The feature that stands out on this target's binding site is a tryptophan, a broad aromatic surface with charged residues close by. The target was a DUF3263 domain-containing protein from Nocardioides, and the binder was a nanobody. Whenever this account speaks of an effect on binding, it means a computational prediction; the structures were computed as well, and nothing was measured in a laboratory.

The target sequence: MEAITEGLTEFDREILELERQWWKYPAAKESAIRERWDISATRYYQLLNVLIDRPEALEYDPMLVRRLHRVRDARRDRRSQDRALST

The starting nanobody, numbered sequentially along the chain: EVQLVESGGGLVQAGESLRLSCAASGSISDAIKVGWYRQPPGKQREGVAAIYIDGDISYAESVKGRFAISKANAKNTVYLQMNSLRPEDTAVYYCKVAWSWGSYWGQGTQVTVSS

The predicted pose of the binder on its target:
Amino acid sequence: MEAITEGLTEFDREILELERQWWKYPAAKESAIRERWDISATRYYQLLNVLIDRPEALEYDPMLVRRLHRVRDARRDRRSQDRALST
Amino acid sequence: EVQLVESGGGLVQAGESLRLSCAASGSISDAIKVGWYRQPPGKQREGVAAIYIDGDISYAESVKGRFAISKANAKNTVYLQMNSLRPEDTAVYYCKVAWSWGSYWGQGTQVTVSS
């Protein structure tokens, strides 16, 4: 019962706001994440991956969350190379 | 302005224990990351231990099994229990807390481990 009354945290909303921004350079996004929250890109995307599967995120911004699902799925299908996502 | 104040450092012999505390002037219950770093003499600052907002805990390989990070949200305090100390653990230890709006460092506390 209690879990269904919990909304998005301020951090959850700031993650979604950061994802709304258009990032021309991935390194700039990763630097901003590190500077603000002291987390790696790898950790950030783990947190984002969990967040966008929560019903509260879908309720908050359905278009963004559906887009992020498509981006995640496309990345998983393409990803096979040696690519570092962490610091 | 957030303040982080470390305490509990000192001079100890190898094999002994110390407990470090980091008192925050603000709430840590919603912190994204609380962590301990250290700077050994003549070396770069390195991560030691962290607790993340999802409850995940990480340790540097060199301290696994010897150090334990914890926090008490009601006291706005982060702890580092350091057991089986070695001379190579000698460093200035820093607390760092990251919130959604920014991250901050403490001033550091010296830990010196003699053989």
């Amino acid at each position: 019962m209690e879990a269904i009354t919990e909304g998005l945290t301020e951090f959850d909303r700031e993650i979604l706001e950061l994802e709304r921004q258009w990032w021309k350079y991935p390194a700039a996004k990763e630097s901003a994440i590190r500077e603000r929250w002291d987390i790696s890109a790898t950790r950030y995307y783990q947190l984002l991956n969990v967040l966008i599967d929560r019903p509260e995120a879908l309720e908050y911004d359905p278009m963004l969350v559906r887009r992020l699902h498509r981006v995640r799925d496309a990345r998983r299908d393409r990803r096979s190379q040696d690519r570092a996502l962490s610091t | 302005e957030v303040q982080l104040v470390e305490s509990g450092g000192g001079l100890v012999q190898a094999g002994e224990s110390l407990r470090l505390s980091c008192a925050a002037s603000g709430s840590i219950s919603d912190a994204i990351k609380v962590g301990w770093y250290r700077q050994p003499p003549g070396k770069q600052r390195e991560g030691v231990a962290a607790i993340y907002i999802d409850g995940d805990i990480s340790y540097a390989e060199s301290v696994k099994g010897r150090f334990a990070i914890s926090k008490a949200n009601a006291k706005n305090t982060v702890y580092l229990q350091m057991n089986s100390l070695r001379p190579e653990d000698t460093a200035v230890y820093y607390c760092k807390v990251a919130w959604s709006w920014g991250s901050y460092w403490g001033q550091g506390t010296q830990v010196t481990v003699s053989s």

That tryptophan was the target's Trp37. In the starting model, the binder's Ile32, Ala98 and Ser100 gathered around Trp37 and its neighbour Phe11, with Ser100 also bonding through its backbone to the target's Arg36 and Trp37. On one side, the binder's Lys33 and Lys96 formed salt bridges with the target's Asp38. On the other, Asp54 and Asp56 did the same with the target's Arg43, while Tyr52 lay against Arg43 and Ile39. Each variant below was compared with the current lead, which at first was this starting design.

## Variant 1

The first variant carried the mutations I32G, K33E and S100N. By the model it was less likely to bind, and the starting design remained the current lead. Ile32 had rested on the target's Phe11 and Trp37, Lys33 had paired with Asp38, and Ser100 had touched Glu10 and Phe11. The variant gave no reliable pose, so its new contacts are unknown. One likely contributor was K33E, which replaced a positive charge with a negative one near the negative Asp38.

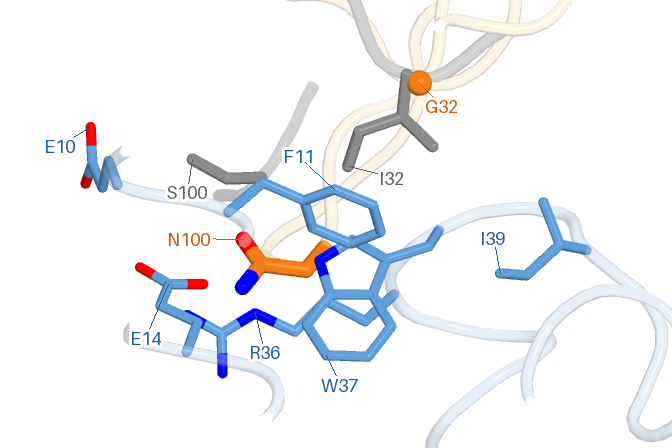
Close-up of I32G and S100N laid onto the earlier pose, with the old side chains gray, the new ones orange and the target's residues, including Phe11, Arg36 and Trp37, blue. In every panel, a dashed line is a polar contact in that particular model; only those that persist from model to model count as bonds in the text.

## Variant 2

Next came I32Y, D56W and G102E. This combination was expected to hurt binding, and the lead did not change. The binder's Asp56 had held a salt bridge with the target's Arg43, and Gly102 had only brushed Arg36. Again the model could not place the variant dependably. Tryptophan carries no charge, so D56W probably gave up the attraction to Arg43, though the three mutations cannot be separated.

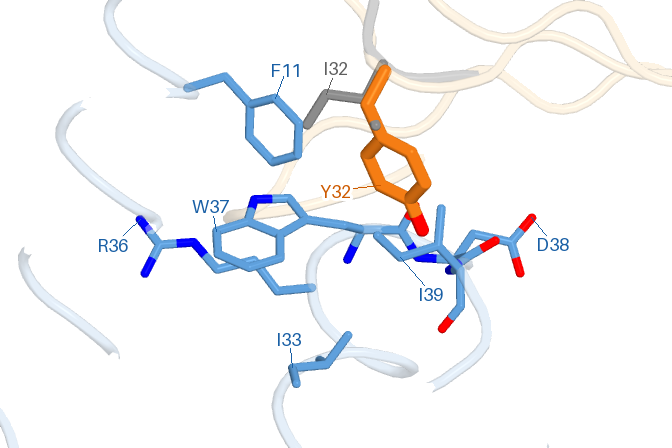
Close-up of I32Y laid onto the earlier pose, near the target's Phe11, Trp37 and Ile39.

## Variant 3

The third variant combined K33H, D56W and S100R. It was predicted to be damaging, so the lead stood. Lys33 had offered the target's Asp38 a salt bridge and a side-chain hydrogen bond to its backbone, and no trustworthy pose showed what His33 did instead. Histidine is often uncharged, which may have weakened that pairing. D56W had now appeared in two losing variants, each time in company.

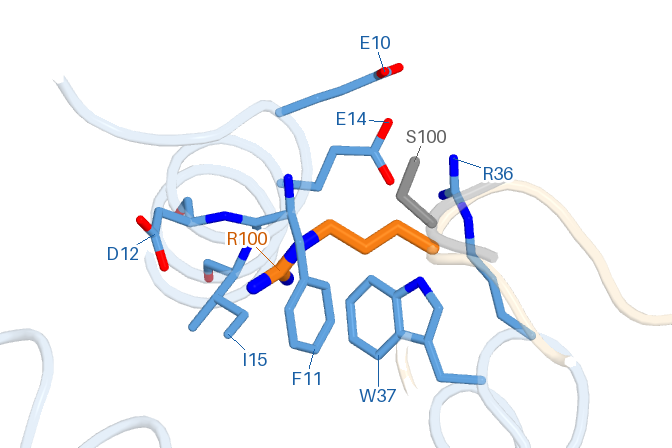
Close-up of S100R laid onto the earlier pose, near the target's Glu10, Phe11, Glu14 and Trp37.

## Variant 4

Here the mutations were Y52Q, I53Y and G102E. The model forecast a loss in binding, and the lead was kept. In the lead, the binder's Tyr52 lay against the target's Ile39 and Arg43, and Ile53 against Phe11. The variant's own contacts could not be read with confidence. Glutamine has no aromatic ring, which may have cost contact at position 52.

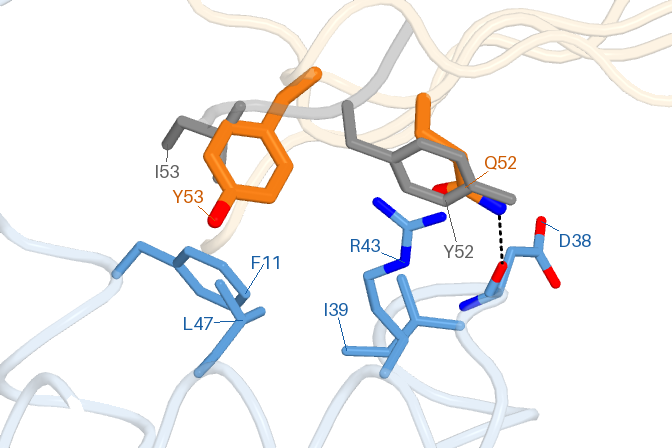
Close-up of Y52Q and I53Y, near the target's Phe11, Ile39, Arg43 and Leu47.

## Variant 5

This variant held Y52M, W99F and G102E. It too was judged less likely to bind, and was not carried forward. Methionine is still largely nonpolar and phenylalanine still aromatic, and the binder's Trp99 had only grazed the target's Arg36 and Trp37. With no dependable pose, the contacts do not explain the result.

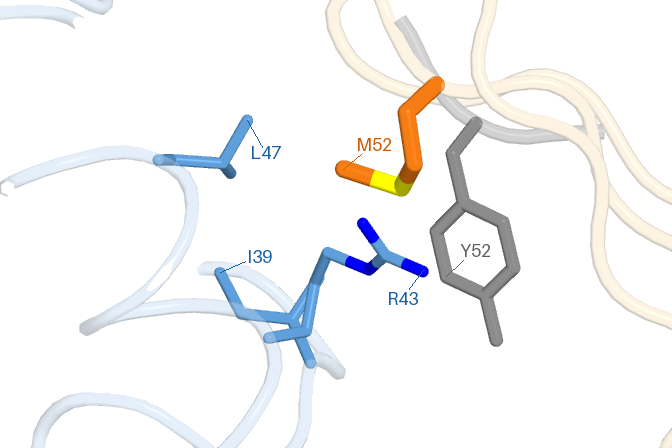
Close-up of Y52M, near the target's Ile39, Arg43 and Leu47.

## Variant 6

I32V, W99T and S100T were made together. The model predicted a large gain, and this variant became the current lead. Val32 kept the contacts with the target's Phe11 and Trp37, and Thr99 still only skimmed Arg36 and Trp37. Thr100 kept its backbone bonds to those two residues and now touched Glu10 and Glu14. Elsewhere, the binder's Trp101 reached Glu14, and Ser103 bonded to the backbone of Arg36. Trp99 had made little use of its bulk, so losing it may have cost little, but the credit belongs to the set.

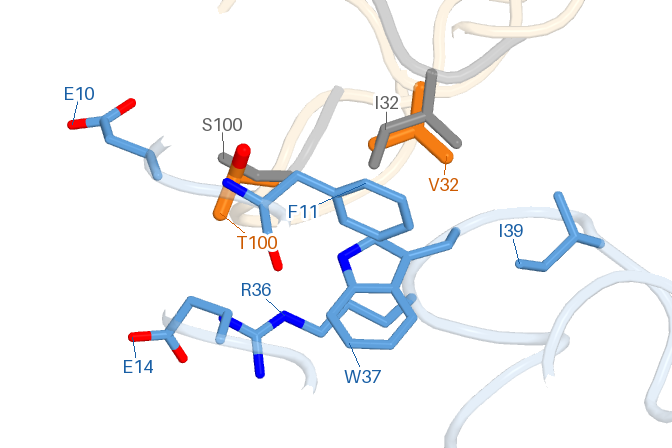
Close-up of I32V and S100T, near the target's Phe11, Glu14, Arg36 and Trp37.

## Variant 7

Built on that lead, the next variant had D30L, T99R and S103L. It was predicted to be advantageous, by a plain margin, and took over as the current lead. Asp30 had touched nothing steadily; Leu30 met the target's Ile4. Ser103 gave up its hydrogen bonds to Arg36, while Leu103 lay against Trp37. The binder's Trp101 also gained a hydrogen bond to Glu10 and contact with Arg36, although Thr100 lost its backbone bond to Arg36. Two new nonpolar contacts plausibly outweighed the lost bonds. Arg99 still made only slight contact.

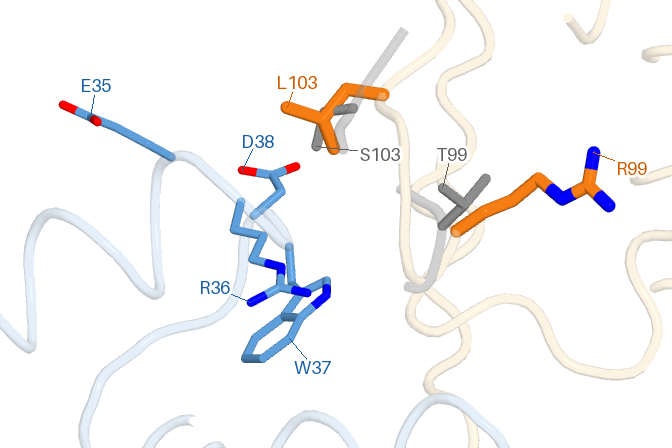
Close-up of T99R and S103L, near the target's Glu35, Arg36 and Trp37.

## Variant 8

Then came Y52I, I53L and D54E. The model expected this to hurt binding badly, and the lead held. Yet Ile52 still met the target's Ile39 and Arg43, and Leu53 touched Leu47 as well as Phe11. Glu54 lost the contact Asp54 had made with Leu47, while Asp56 gained a further contact with Arg43. So small a change in contacts does not account for so large a predicted loss.

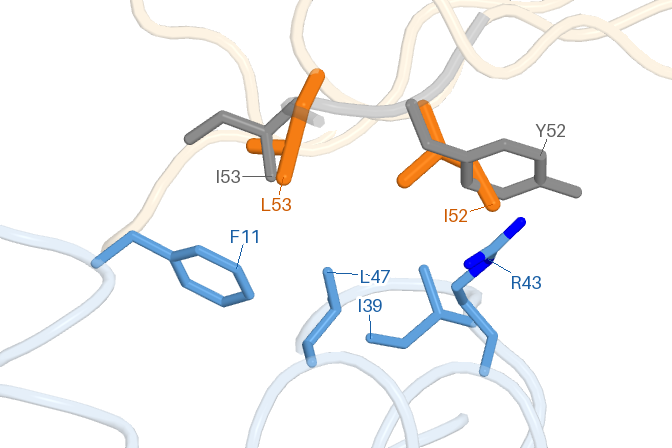
Close-up of Y52I and I53L, near the target's Phe11, Ile39, Arg43 and Leu47.

## Variant 9

K96L, R99E and L103V formed the next set. A predicted loss followed, and the lead was unchanged. Leu96 still touched the target's Asp38 but, having no charge, could not keep Lys96's salt bridge, the likeliest reason for the drop. Val103 stayed on Trp37, Glu99 made only passing contact, and the binder's Trp101 came away from Arg36.

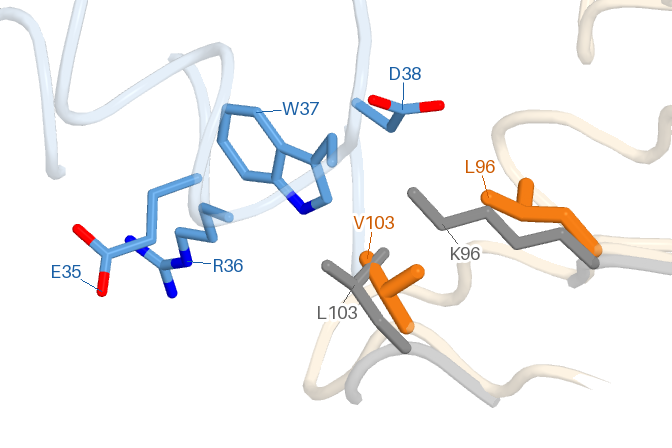
Close-up of K96L and L103V, near the target's Arg36, Trp37 and Asp38.

## Variant 10

This one carried V32Y, Y52Q and T100E. It was predicted to be severely damaging and was set aside. In the lead, the binder's Thr100 sat among the target's Glu10, Phe11 and Glu14. The variant had no settled pose, but a third acid beside those two glutamates would be expected to meet repulsion.

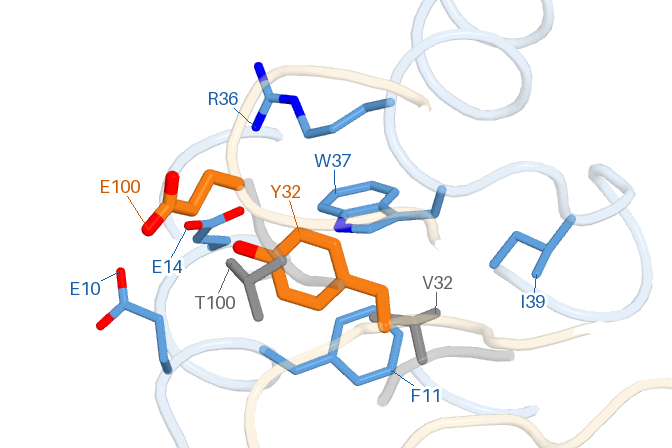
Close-up of V32Y and T100E, near the target's Glu10, Phe11, Glu14 and Trp37.

## Variant 11

V32H, K96S and L103Y came next. By the model this variant was much less likely to bind, so the lead stayed put. Val32 and Leu103 had both lain against the target's Trp37, and Lys96 had paired with Asp38. No clear replacement contacts emerged. Serine cannot supply lysine's charge, which probably contributed.

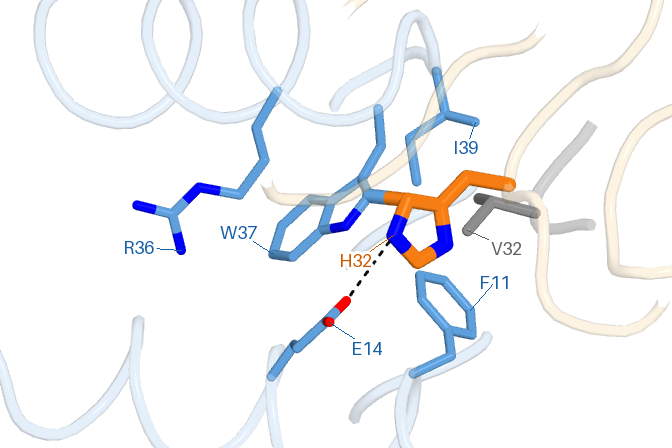
Close-up of V32H, near the target's Phe11, Arg36 and Trp37.

## Variant 12

The mutations were S29H, K33R and A98V. A large predicted loss kept the lead in place. Ser29 had no steady contact with the target, and arginine keeps lysine's positive charge, so charge alone does not explain the result. Valine is bulkier than the alanine that had rested on the target's Trp37, and may have fitted less well there. The pose was too uncertain to tell.

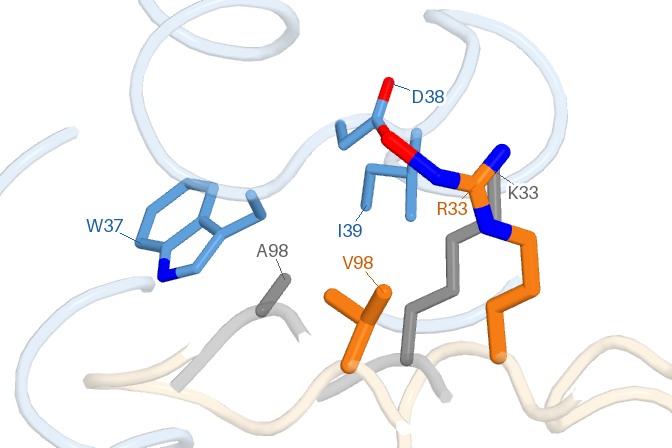
Close-up of K33R and A98V, near the target's Trp37 and Asp38.

## Variant 13

V32I, R99W and T100G were tried together. The model rated the set far less likely to bind, and it was dropped. Two of these mutations restored starting residues, Ile32 and Trp99. Gly100 was new, and it had no side chain to replace Thr100's contacts with the target's Glu10, Phe11 and Glu14. That may have mattered, but without a firm pose the blame cannot be assigned.

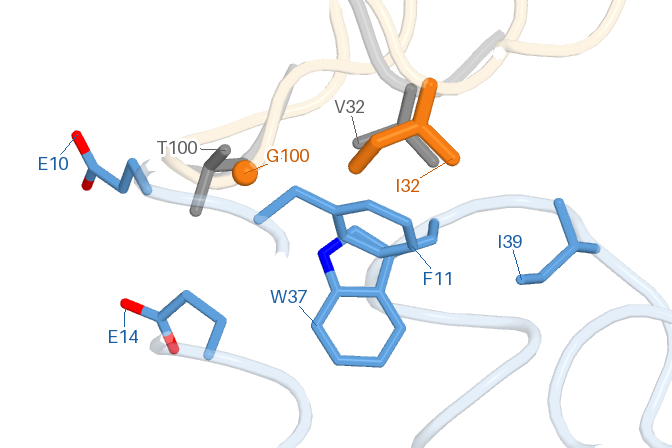
Close-up of V32I and T100G, near the target's Glu10, Phe11, Glu14 and Trp37.

## Variant 14

I53L, S58N and L103H made up this variant. It was expected to hurt binding heavily, and the lead remained. The binder's Ser58 had only skirted the target's Arg43, whereas Leu103 had lain on Trp37. Histidine is more polar than leucine and may suit that nonpolar contact less well, though the model offered no solid pose to check.

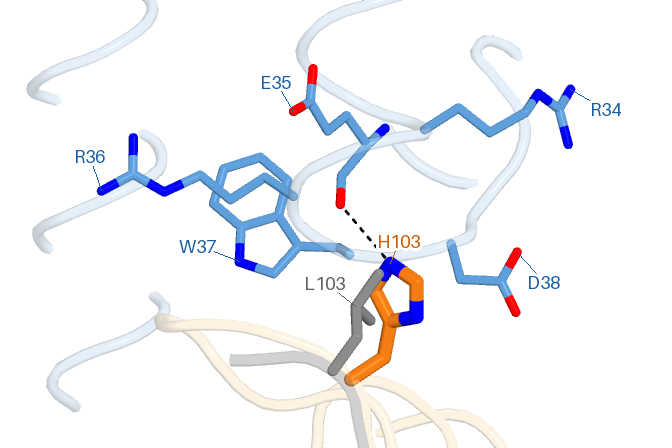
Close-up of L103H, near the target's Glu35, Arg36 and Trp37.

## Variant 15

Next were Y52H, I53L and K96Q. Another large loss was predicted, with no change of lead. Lys96 had held a salt bridge with the target's Asp38, and glutamine, being neutral, cannot form one. Tyr52's contacts with Ile39 and Arg43 were also put at risk, but the variant's pose was unclear.

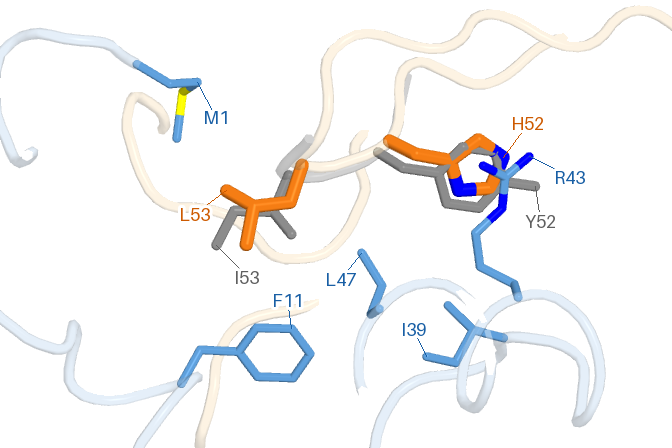
Close-up of Y52H and I53L, near the target's Phe11, Ile39, Arg43 and Leu47.

## Variant 16

This variant brought L30Q, D56S and L103V. It was predicted to be strongly damaging, and the lead was retained. Here the contacts were visible. Gln30 left the target's Ile4 and merely grazed Thr9. Ser56 kept a hydrogen bond to Arg43 but, being uncharged, lost the salt bridge. Val103 slipped from Trp37 to faint contact with Glu35 and Arg36, and the binder's Trp101 lost Arg36. Weaker contacts at all three positions fit the result, without ranking them.

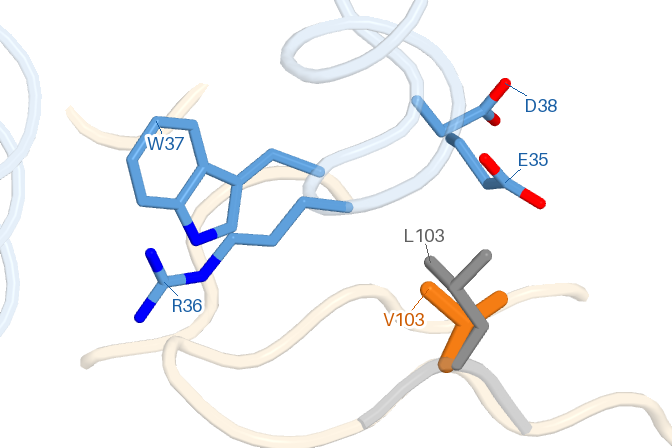
Close-up of L103V, near the target's Glu35, Arg36 and Trp37.

## Where the design ended

The best design was the seventh variant, predicted to bind far better than the start. It differed by five mutations: D30L, I32V, W99R, S100T and S103L.

The final sequence: EVQLVESGGGLVQAGESLRLSCAASGSISLAVKVGWYRQPPGKQREGVAAIYIDGDISYAESVKGRFAISKANAKNTVYLQMNSLRPEDTAVYYCKVARTWGLYWGQGTQVTVSS

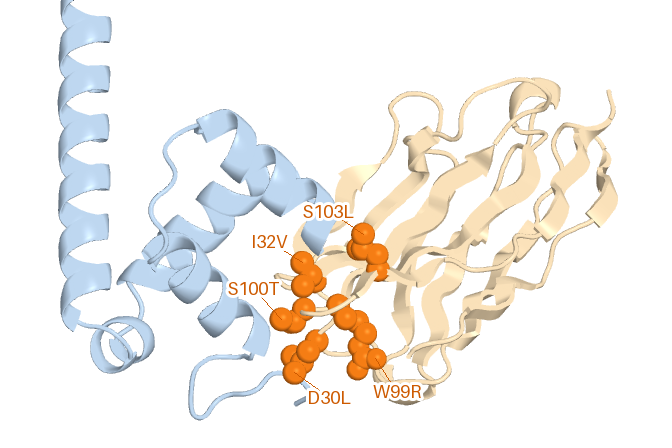
The whole final complex, with the target pale blue, the binder pale orange and the side chains that differ from the start shown as orange spheres.

## What this target wants from a binder

The predictions favored a nonpolar centre flanked by charges. Around the target's Trp37 and Phe11, they favored a compact nonpolar residue at binder position 32, alanine at 98 and leucine at 103. Threonine at 100 did best near Glu10 and Glu14; an acid there is probably best avoided, though it was tried only once and in company. Leucine at 30 added a contact with Ile4.

At the edges, charge seemed to matter. Lysines at 33 and 96 suited Asp38, and every replacement tried at either position came in a losing variant, even arginine at 33. Aspartate at 56 suited Arg43, and neither tryptophan nor serine there was in a winning set. Tyrosine at 52 and isoleucine at 53 also went unbettered, including by other nonpolar residues, for reasons the contacts left open. Glutamate at 102 appeared only in losing sets.

Since mutations always came in threes, these are leanings rather than rules, and single changes would be needed to test them.